Substitutions in a minibinder against an isochorismatase-domain protein

The target is isochorismatase domain-containing protein 2-like from Nesoprosopis, possibly a single domain of it.

Target sequence: MIMNAARALLKQGRSALLLCDMQERNARVTYDFQRIIQNSAKLITALKMLEVPMIVAEQTPEILGKTVSELDISSAKGPFTKTHCSMYIPPVLKELSVICSGEKPDAIILIGMETHVCVELTAIDLRINEYEVHVVADCTTSYTQELKMYSLERMRGIGCHITTVENVLFKLLRDSTHKEFKNILHLTRH

Starting minibinder sequence: SIEKVIESIDELAEKFPFDAYSAAKIIVMEVDNSESLSAEERKKYKKELSKLFDKIVKVIEKRRQ

Structure prediction before any mutation:
């Protein structure tokens, strides 16, 4: 598949963050979960500074618990509960349709757990519906490294952009003239 | 039956906690989406599954320390 390089861009006002199932009882069983949660908290903080809206889903929270408290989801749409893997569900679609000043986003920044199940199935739904999908590899994980790595490869194969926190943030900032440039740079250096 | 499957997963939890975790997640979706369970049965199994996940998570956390 030939990729148009412009599809790899992220633009303020045209992007939204989707956080999938990073919950108390599934997070602690995943590979490298402490670092993944720390990275996700940094990304959420930075994207709030950049006014990127966030939608949160939770799988069966009466069993798996709430989204981990390290993540500030106070300004998010949701959390929306689901009983199926993909978070591409009616209440999320409703929010997506208007979340960028009354329009849907061009690009989705996708994080969560588990990479090879709910995150991947969400990515598939988003790609079928023609969203550009940026999967933030240092904000997603599975209970083994192998399951995560094969999942990322499959998602790349369907046209997802496999990326990192720093890459997402610098794509949105563009250059050092952005008003939040120094604040974001300081957050990511540590 | 779902009860017997939960008991089997519980027996696995100490020796094979990741297998128990994977199996328990499948049963959660079965309980959520089953058309044959009453609302009372669904609530009962969700409570049992919540306890089972707490046990599994504790075993995994202990092994990683």
């Amino acid at each position: 598949m030939i990729m148009n390089a412009a599809r790899a861009l992220l633009k303020q006002g045209r992007s939204a963050l989707l956080l999938c199932d990073m919950q108390e009882r599934n997070a602690r069983v995943t590979y490298d979960f402490q670092r993944i949660i720390q990275n996700s908290a940094k990304l959420i903080t930075a994207l709030k500074m950049l006014e990127v809206p966030m939608i949160v889903a939770e799988q069966t929270p009466e069993i798996l618990g709430k989204t981990v408290s390290e993540l500030d989801i106070s300004s998010a749409k949701g959390p929306f509960t689901k009983t199926h893997c993909s978070m591409y569900i009616p209440p999320v679609l409703k929010e997506l349709s208007v979340i960028c000043s009354g329009e849907k986003p061009d690009a989705i920044i996708l994080i969560g757990m588990e990479t090879h199940v709910c995150v991947e199935l969400t990515a598939i739904d988003l790609r079928i519906n023609e969203y550009e999908v940026h999967v933030v590899a240092d904000c997603t994980t599975s209970y083994t490294q192998e399951l995560k790595m094969y999942s990322l490869e499959r998602m790349r194969g369907i046209g997802c952009h496999i990326t990192t926190v720093e890459n997402v943030l610098f794509k949105l900032l563009r250059d050092s003239t952005h008003k939040e440039f120094k604040n974001i740079l300081h957050l990511t250096r540590h | 039956s779902i009860e017997k499957v939960i008991e089997s997963i519980d027996e696995l939890a100490e020796k094979f906690p990741f297998d128990a975790y994977s199996a328990a997640k499948i049963i959660v979706m079965e309980v959520d989406n089953s058309e044959s369970l009453s609302a009372e049965e669904r609530k009962k199994y969700k409570k049992e599954l919540s306890k089972l996940f707490d046990k599994i998570v504790k075993v995994i956390e202990k092994r990683r320390q």

All structures and binding outcomes here are computed from predicted complexes rather than measured.

The starting design serves as the template until a mutant improves on it. The first mutant is Y21S/V28A/R64H. In the binder's second helix, Tyr21 rests on target Asn26 and Val29 and hydrogen-bonds to Glu114, while Val28 lies against target Thr60 and Ile63. Binder Arg64, in the third helix, hydrogen-bonds to the backbone of target Arg28, Val29 and Thr30. The calculation disfavors the mutant. No reliable binding arrangement emerges, and the loss cannot be assigned to any one substitution.

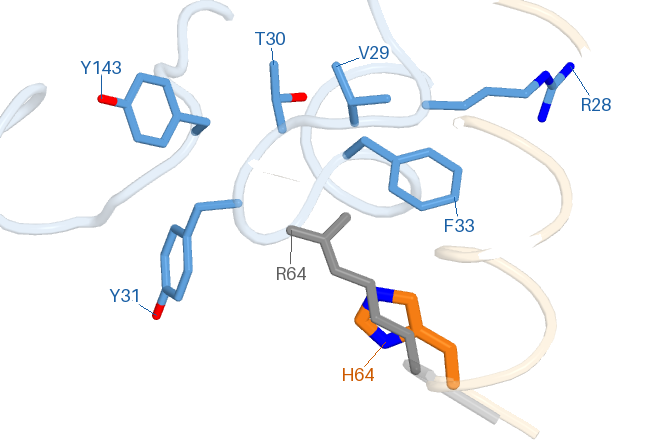
R64H beside target Arg28, Val29 and Thr30, with the old side chain gray, the new one orange and target residues blue. Throughout, dashed lines are the polar contacts of just the one model drawn; the description keeps to bonds found in a majority of the models.

V28N exchanges the binder valine that touches target Thr60 and Ile63 for a polar residue of similar size. The modelled interface is essentially unchanged. Asn28 keeps only the Ile63 contact, suggesting that valine is not essential here. The template stays as it is.

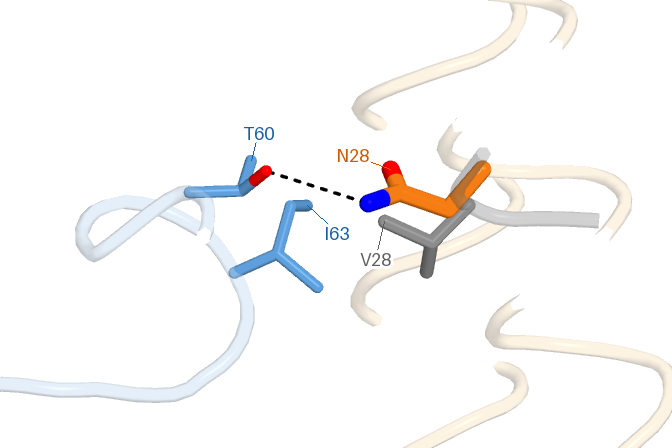
V28N with target Thr60 and Ile63.

Y21E/F53M/D54N alters binder Tyr21 and two residues of the third helix: Phe53, which lies on target Ile63 and Leu64, and Asp54, which forms a salt bridge with target Arg25. The modelled interface deteriorates sharply, and the binder cannot be placed with confidence. Two aromatic rings and a charge pair are removed together, and a carboxylate replaces a partner of target Glu114. Any of these could contribute.

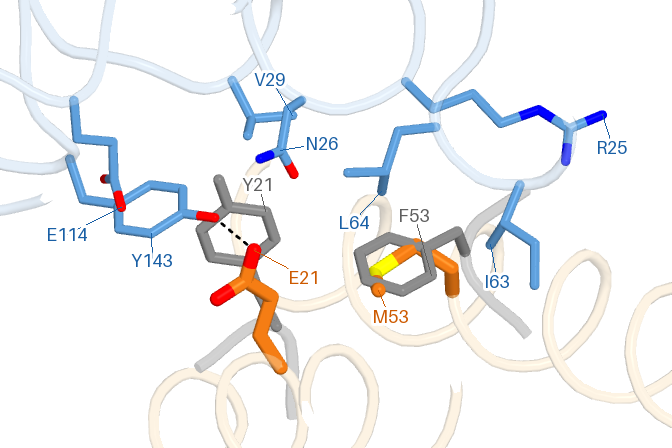
Y21E and F53M among target Asn26, Val29, Ile63, Leu64 and Glu114.

Y21L changes only the binder tyrosine that meets target Asn26, Val29 and Glu114. This mutant is disfavored by the calculation and has no dependable docking geometry. Leucine preserves hydrophobicity, so the site probably needs the ring's shape, its hydroxyl, or both.

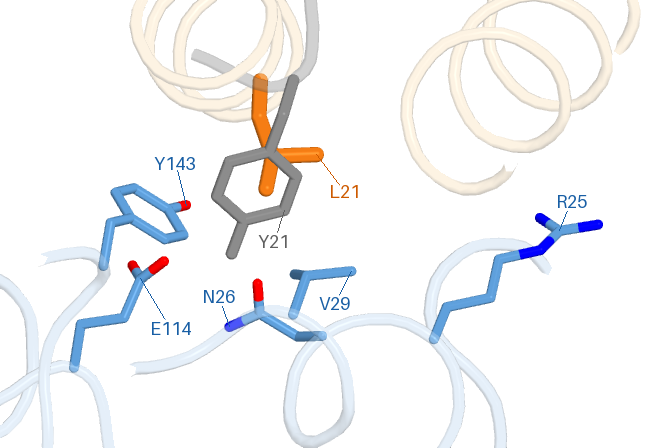
Y21L near target Asn26, Val29 and Glu114.

F53Q puts an amide in place of the binder ring that covers target Ile63 and Leu64. The calculation strongly disfavors it, leaving the binder's position uncertain. A flexible polar side chain is presumably a poor cover for two aliphatic residues.

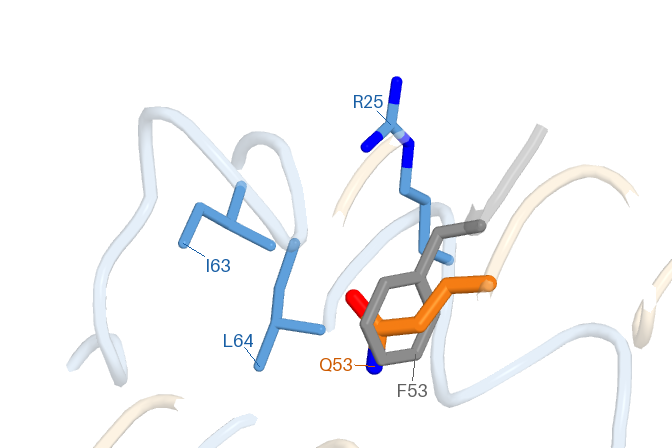
F53Q with target Arg25, Ile63 and Leu64.

R64L replaces the binder arginine that bonds to the target backbone from Arg28 to Thr30. The modelled interface deteriorates, and no well-defined complex is predicted. Leucine's side chain cannot donate hydrogen bonds, which likely costs the end of the third helix its anchor.

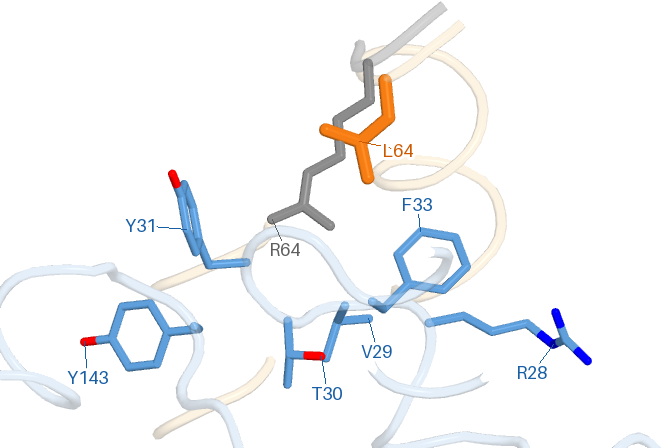
R64L beside target Arg28, Val29 and Thr30.

K46D/S50T/E61A runs along the binder's third helix. Lys46 pairs with target Glu62 and touches Ile63, Ser50 hydrogen-bonds to target Arg25, and Glu61 pairs with target Arg28. The combination is heavily disfavored by the calculation, which finds no trustworthy complex. Reversing one charge and deleting another plausibly spoils the electrostatic match, although no substitution is tested alone.

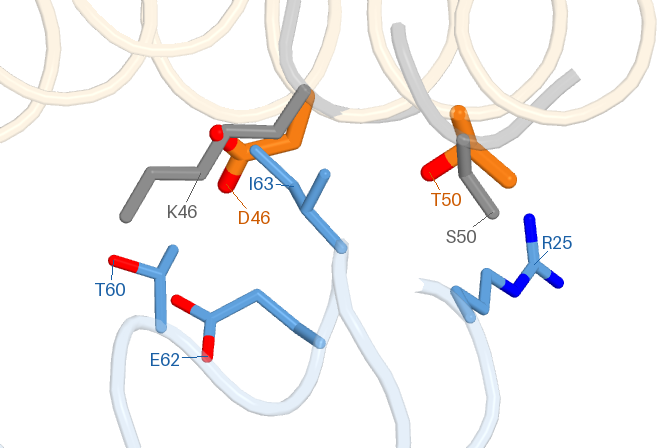
K46D and S50T with target Arg25, Glu62 and Ile63.

D32M concerns an aspartate of the binder's second helix that hydrogen-bonds to target Thr60, touches Thr83 and sits near the like-charged Glu62. The modelled interface improves greatly. Met32 lies against both threonines, and binder Tyr21 gains hydrogen bonds to the target's Asn26 side chain and the backbone of Arg25 and Asn26. Relief of charge repulsion, together with nonpolar packing, probably outweighs the lost hydrogen bond. This mutant becomes the template.

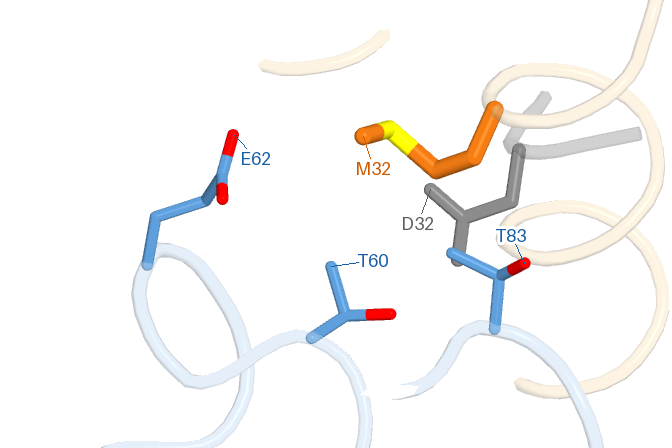
D32M with target Thr60, Glu62 and Thr83.

Y21I replaces the binder tyrosine, which now makes those hydrogen bonds and also touches target Val29 and Tyr143. A large deterioration of the modelled interface follows. Ile21 retains only the Tyr143 contact. As with leucine, an aliphatic group seems unable to stand in for a ring that both packs and hydrogen-bonds.

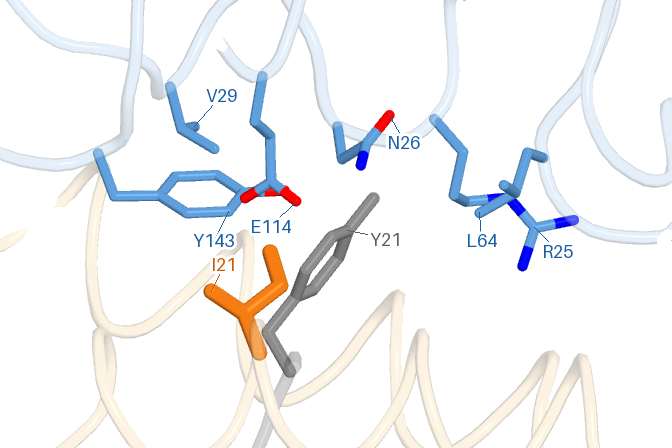
Y21I among target Arg25, Asn26, Val29 and Tyr143.

K25R/V28K/V57L changes binder Lys25, the salt-bridge partner of target Glu114; Val28, against target Thr60 and Ile63; and Val57, against target Arg28 and Val29. The calculation strongly disfavors this mutant and yields no credible arrangement. All three side chains grow, so crowding is possible, as is a penalty for burying the new lysine's charge. Their effects cannot be separated.

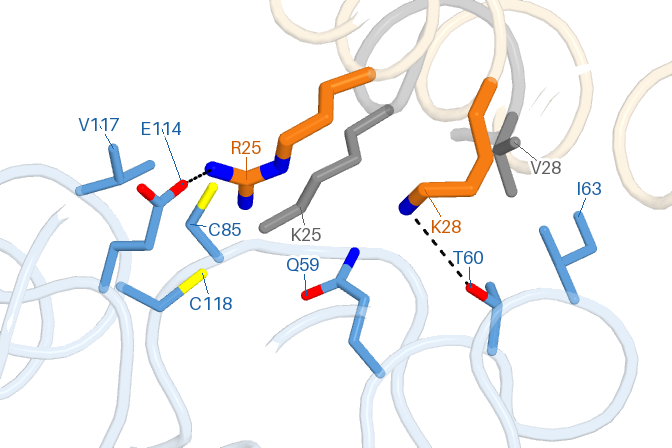
K25R and V28K near target Thr60, Ile63 and Glu114.

R64Q acts on the binder arginine, which in this template bonds to the backbone of target Arg28 and Thr30 and touches Phe33. The modelled interface deteriorates markedly. Gln64 only grazes that stretch, and binder Tyr21 loses its hydrogen bonds to target Arg25 and Asn26. Polarity alone appears insufficient without arginine's reach and multiple donor groups.

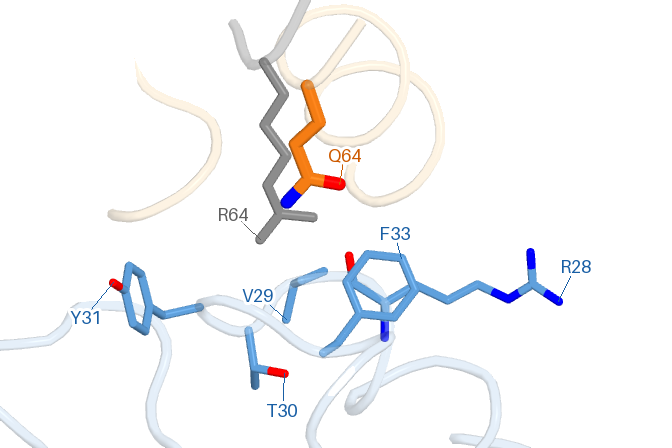
R64Q with target Arg28, Val29, Thr30 and Phe33.

A20S/V28A/V57I combines three modest changes. Binder Ala20 has no persistent target contact, Val28 touches target Thr60 and Ile63, and Val57 touches target Arg28 and Val29. The mutant is favored by the calculation. Ser20 still makes no lasting contact, Ala28 keeps Ile63, and Ile57 extends its packing to target Arg25. Binder Met32 exchanges target Thr83 for Ile63. A smaller residue at 28 and a larger one at 57 may seat the helices better, but the credit cannot be divided. All three substitutions enter the template.

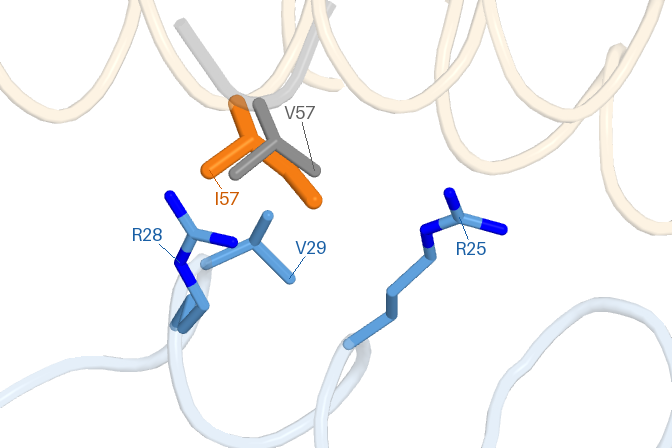
V57I against target Arg25, Arg28 and Val29.

F18Q replaces a ring in the binder's second helix that rests on target Tyr143 and Thr144. The calculation disfavors the change. Gln18 touches only Tyr143, and that target residue loses its packing with binder Tyr21 and its hydrogen bond with binder Ser22. The phenyl ring probably helps organize this edge of the interface.

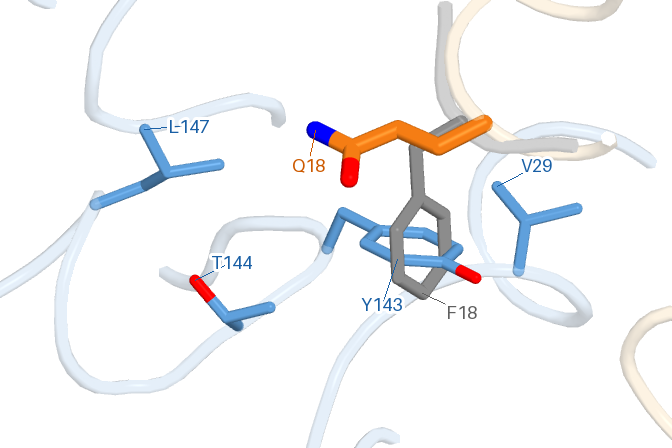
F18Q with target Tyr143 and Thr144.

F18Y/K25Y/I57T alters the same binder phenylalanine, along with Lys25, which touches target Leu64 and pairs with Glu114, and Ile57, which covers target Arg25, Arg28 and Val29. Here the modelled interface deteriorates severely. Tyr18 merely brushes target Val29, Tyr25 meets Gln59 and Leu64 without a salt bridge, and Thr57 keeps only Arg28. Binder Tyr21 also loses hydrogen bonds. The damage is widespread and may have several causes.

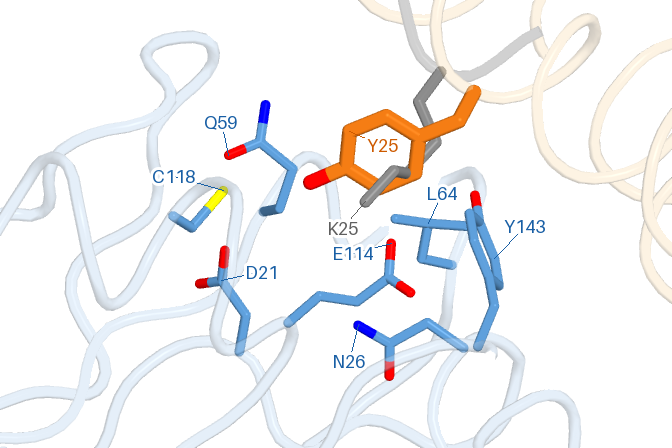
K25Y among target Gln59, Leu64 and Glu114.

S8T adds a methyl group to a residue of the binder's first helix with no sustained target contact. The calculation is indifferent to it. Thr8 likewise stays clear of the target, which probably explains the result, and it is not adopted.

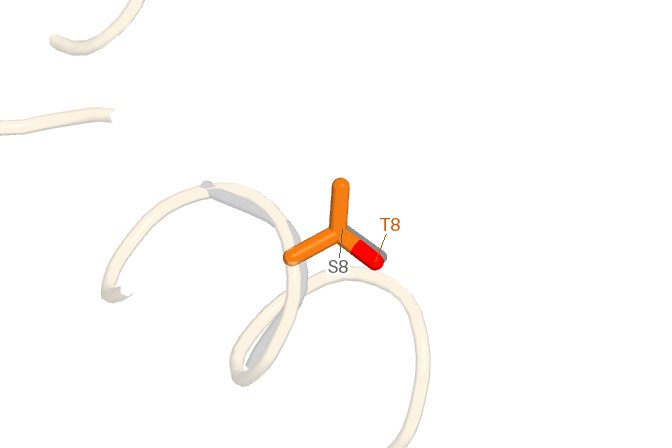
S8T, with no target residue close enough to be drawn.

N33S shortens a residue of the binder's second helix that both touches and hydrogen-bonds to target Thr83. The modelled interface improves. Ser33 keeps the packing but not the hydrogen bond, so the contacts do not explain the gain, though a smaller side chain may fit more easily. The substitution joins the template.

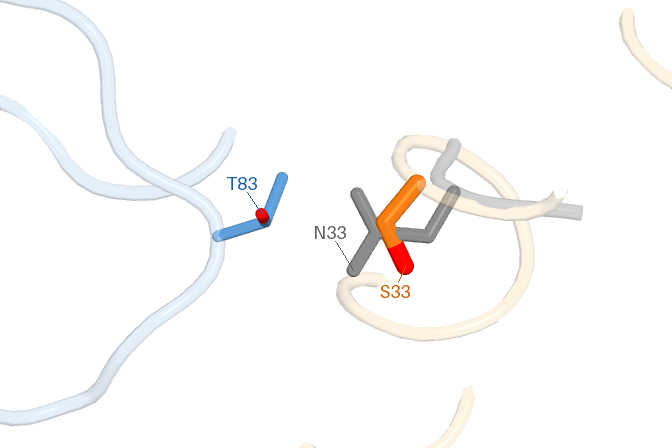
N33S beside target Thr83.

R64V removes the binder arginine's hydrogen bonds to the backbone of target Arg28, Val29 and Thr30. It is strongly disfavored by the calculation. Val64 makes no lasting contact, and binder Phe18, Tyr21 and Lys25 each lose an interaction. Together with the leucine and glutamine mutants, this suggests that the arginine steadies the interface well beyond its own site.

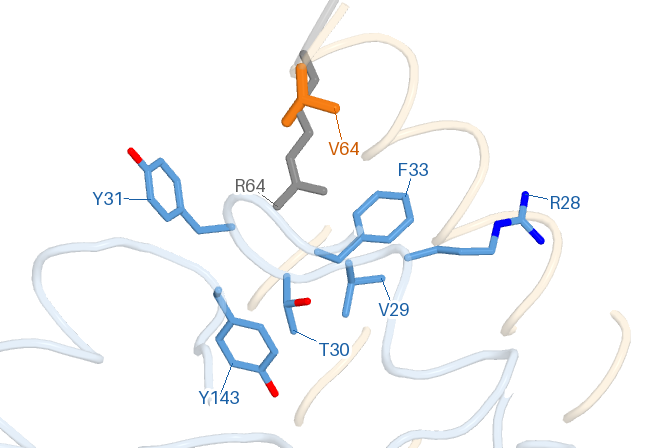
R64V near target Arg28, Val29 and Thr30.

K25L exchanges the binder lysine that lies along target Leu64 and pairs with Glu114. The modelled interface deteriorates greatly. Leu25 scarcely reaches target Gln59 and Leu64, and binder Tyr21 loses its hydrogen bonds to the target backbone. The site probably needs a slender chain that brings a positive charge to Glu114. Charge may not be sufficient, since the triple mutant containing K25R is also disfavored.

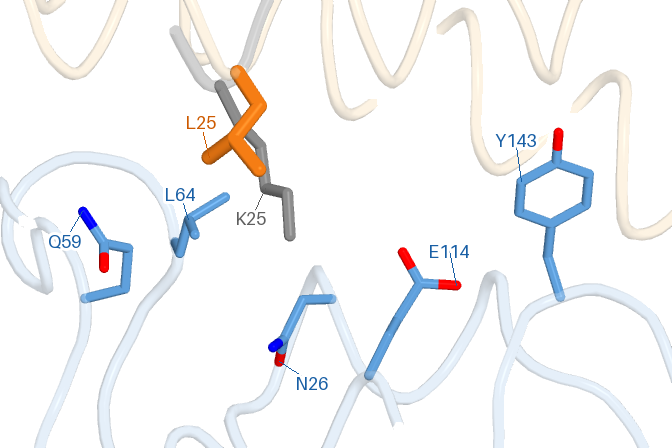
K25L with target Gln59, Leu64 and Glu114.

The best design overall is A20S/V28A/D32M/N33S/V57I. The calculation favors it greatly over the starting design and predicts its interface with confidence.

Final sequence: SIEKVIESIDELAEKFPFDSYSAAKIIAMEVMSSESLSAEERKKYKKELSKLFDKIIKVIEKRRQ

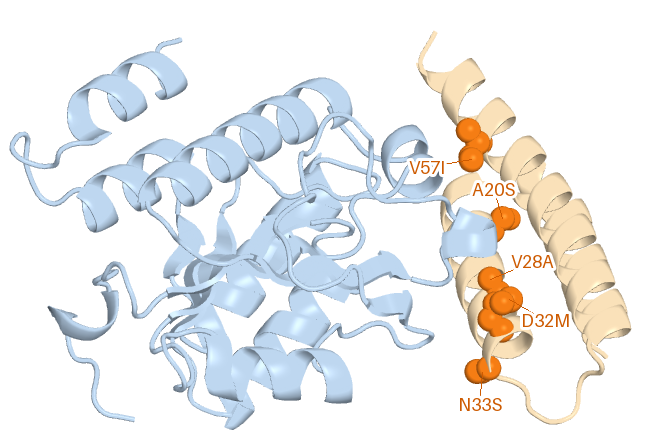
The whole final complex, with the target pale blue, the binder pale orange and side chains that differ from the start as orange spheres.

Against this target, the predictions favor a binder that engages through its second and third helices. Single substitutions point to five residues worth keeping: Phe18 on target Tyr143 and Thr144, Tyr21 hydrogen-bonded to target Arg25 and Asn26, Lys25 paired with target Glu114, Phe53 over target Ile63 and Leu64, and Arg64 bonded to the target backbone from Arg28 to Thr30. They also favor uncharged methionine over aspartate at binder position 32, near target Thr60 and Glu62, and a small serine at 33.

Ala28 and Ile57 are supported only as part of a combination. The salt bridges from binder Lys46, Asp54 and Glu61 to target Glu62, Arg25 and Arg28 persist in the best model, but none is tested alone. The predictions argue against an acidic residue near target Glu62, glutamine in place of the binder's Phe18 or Phe53, aliphatic replacements for its Tyr21 or Lys25, and shorter side chains in place of its Arg64.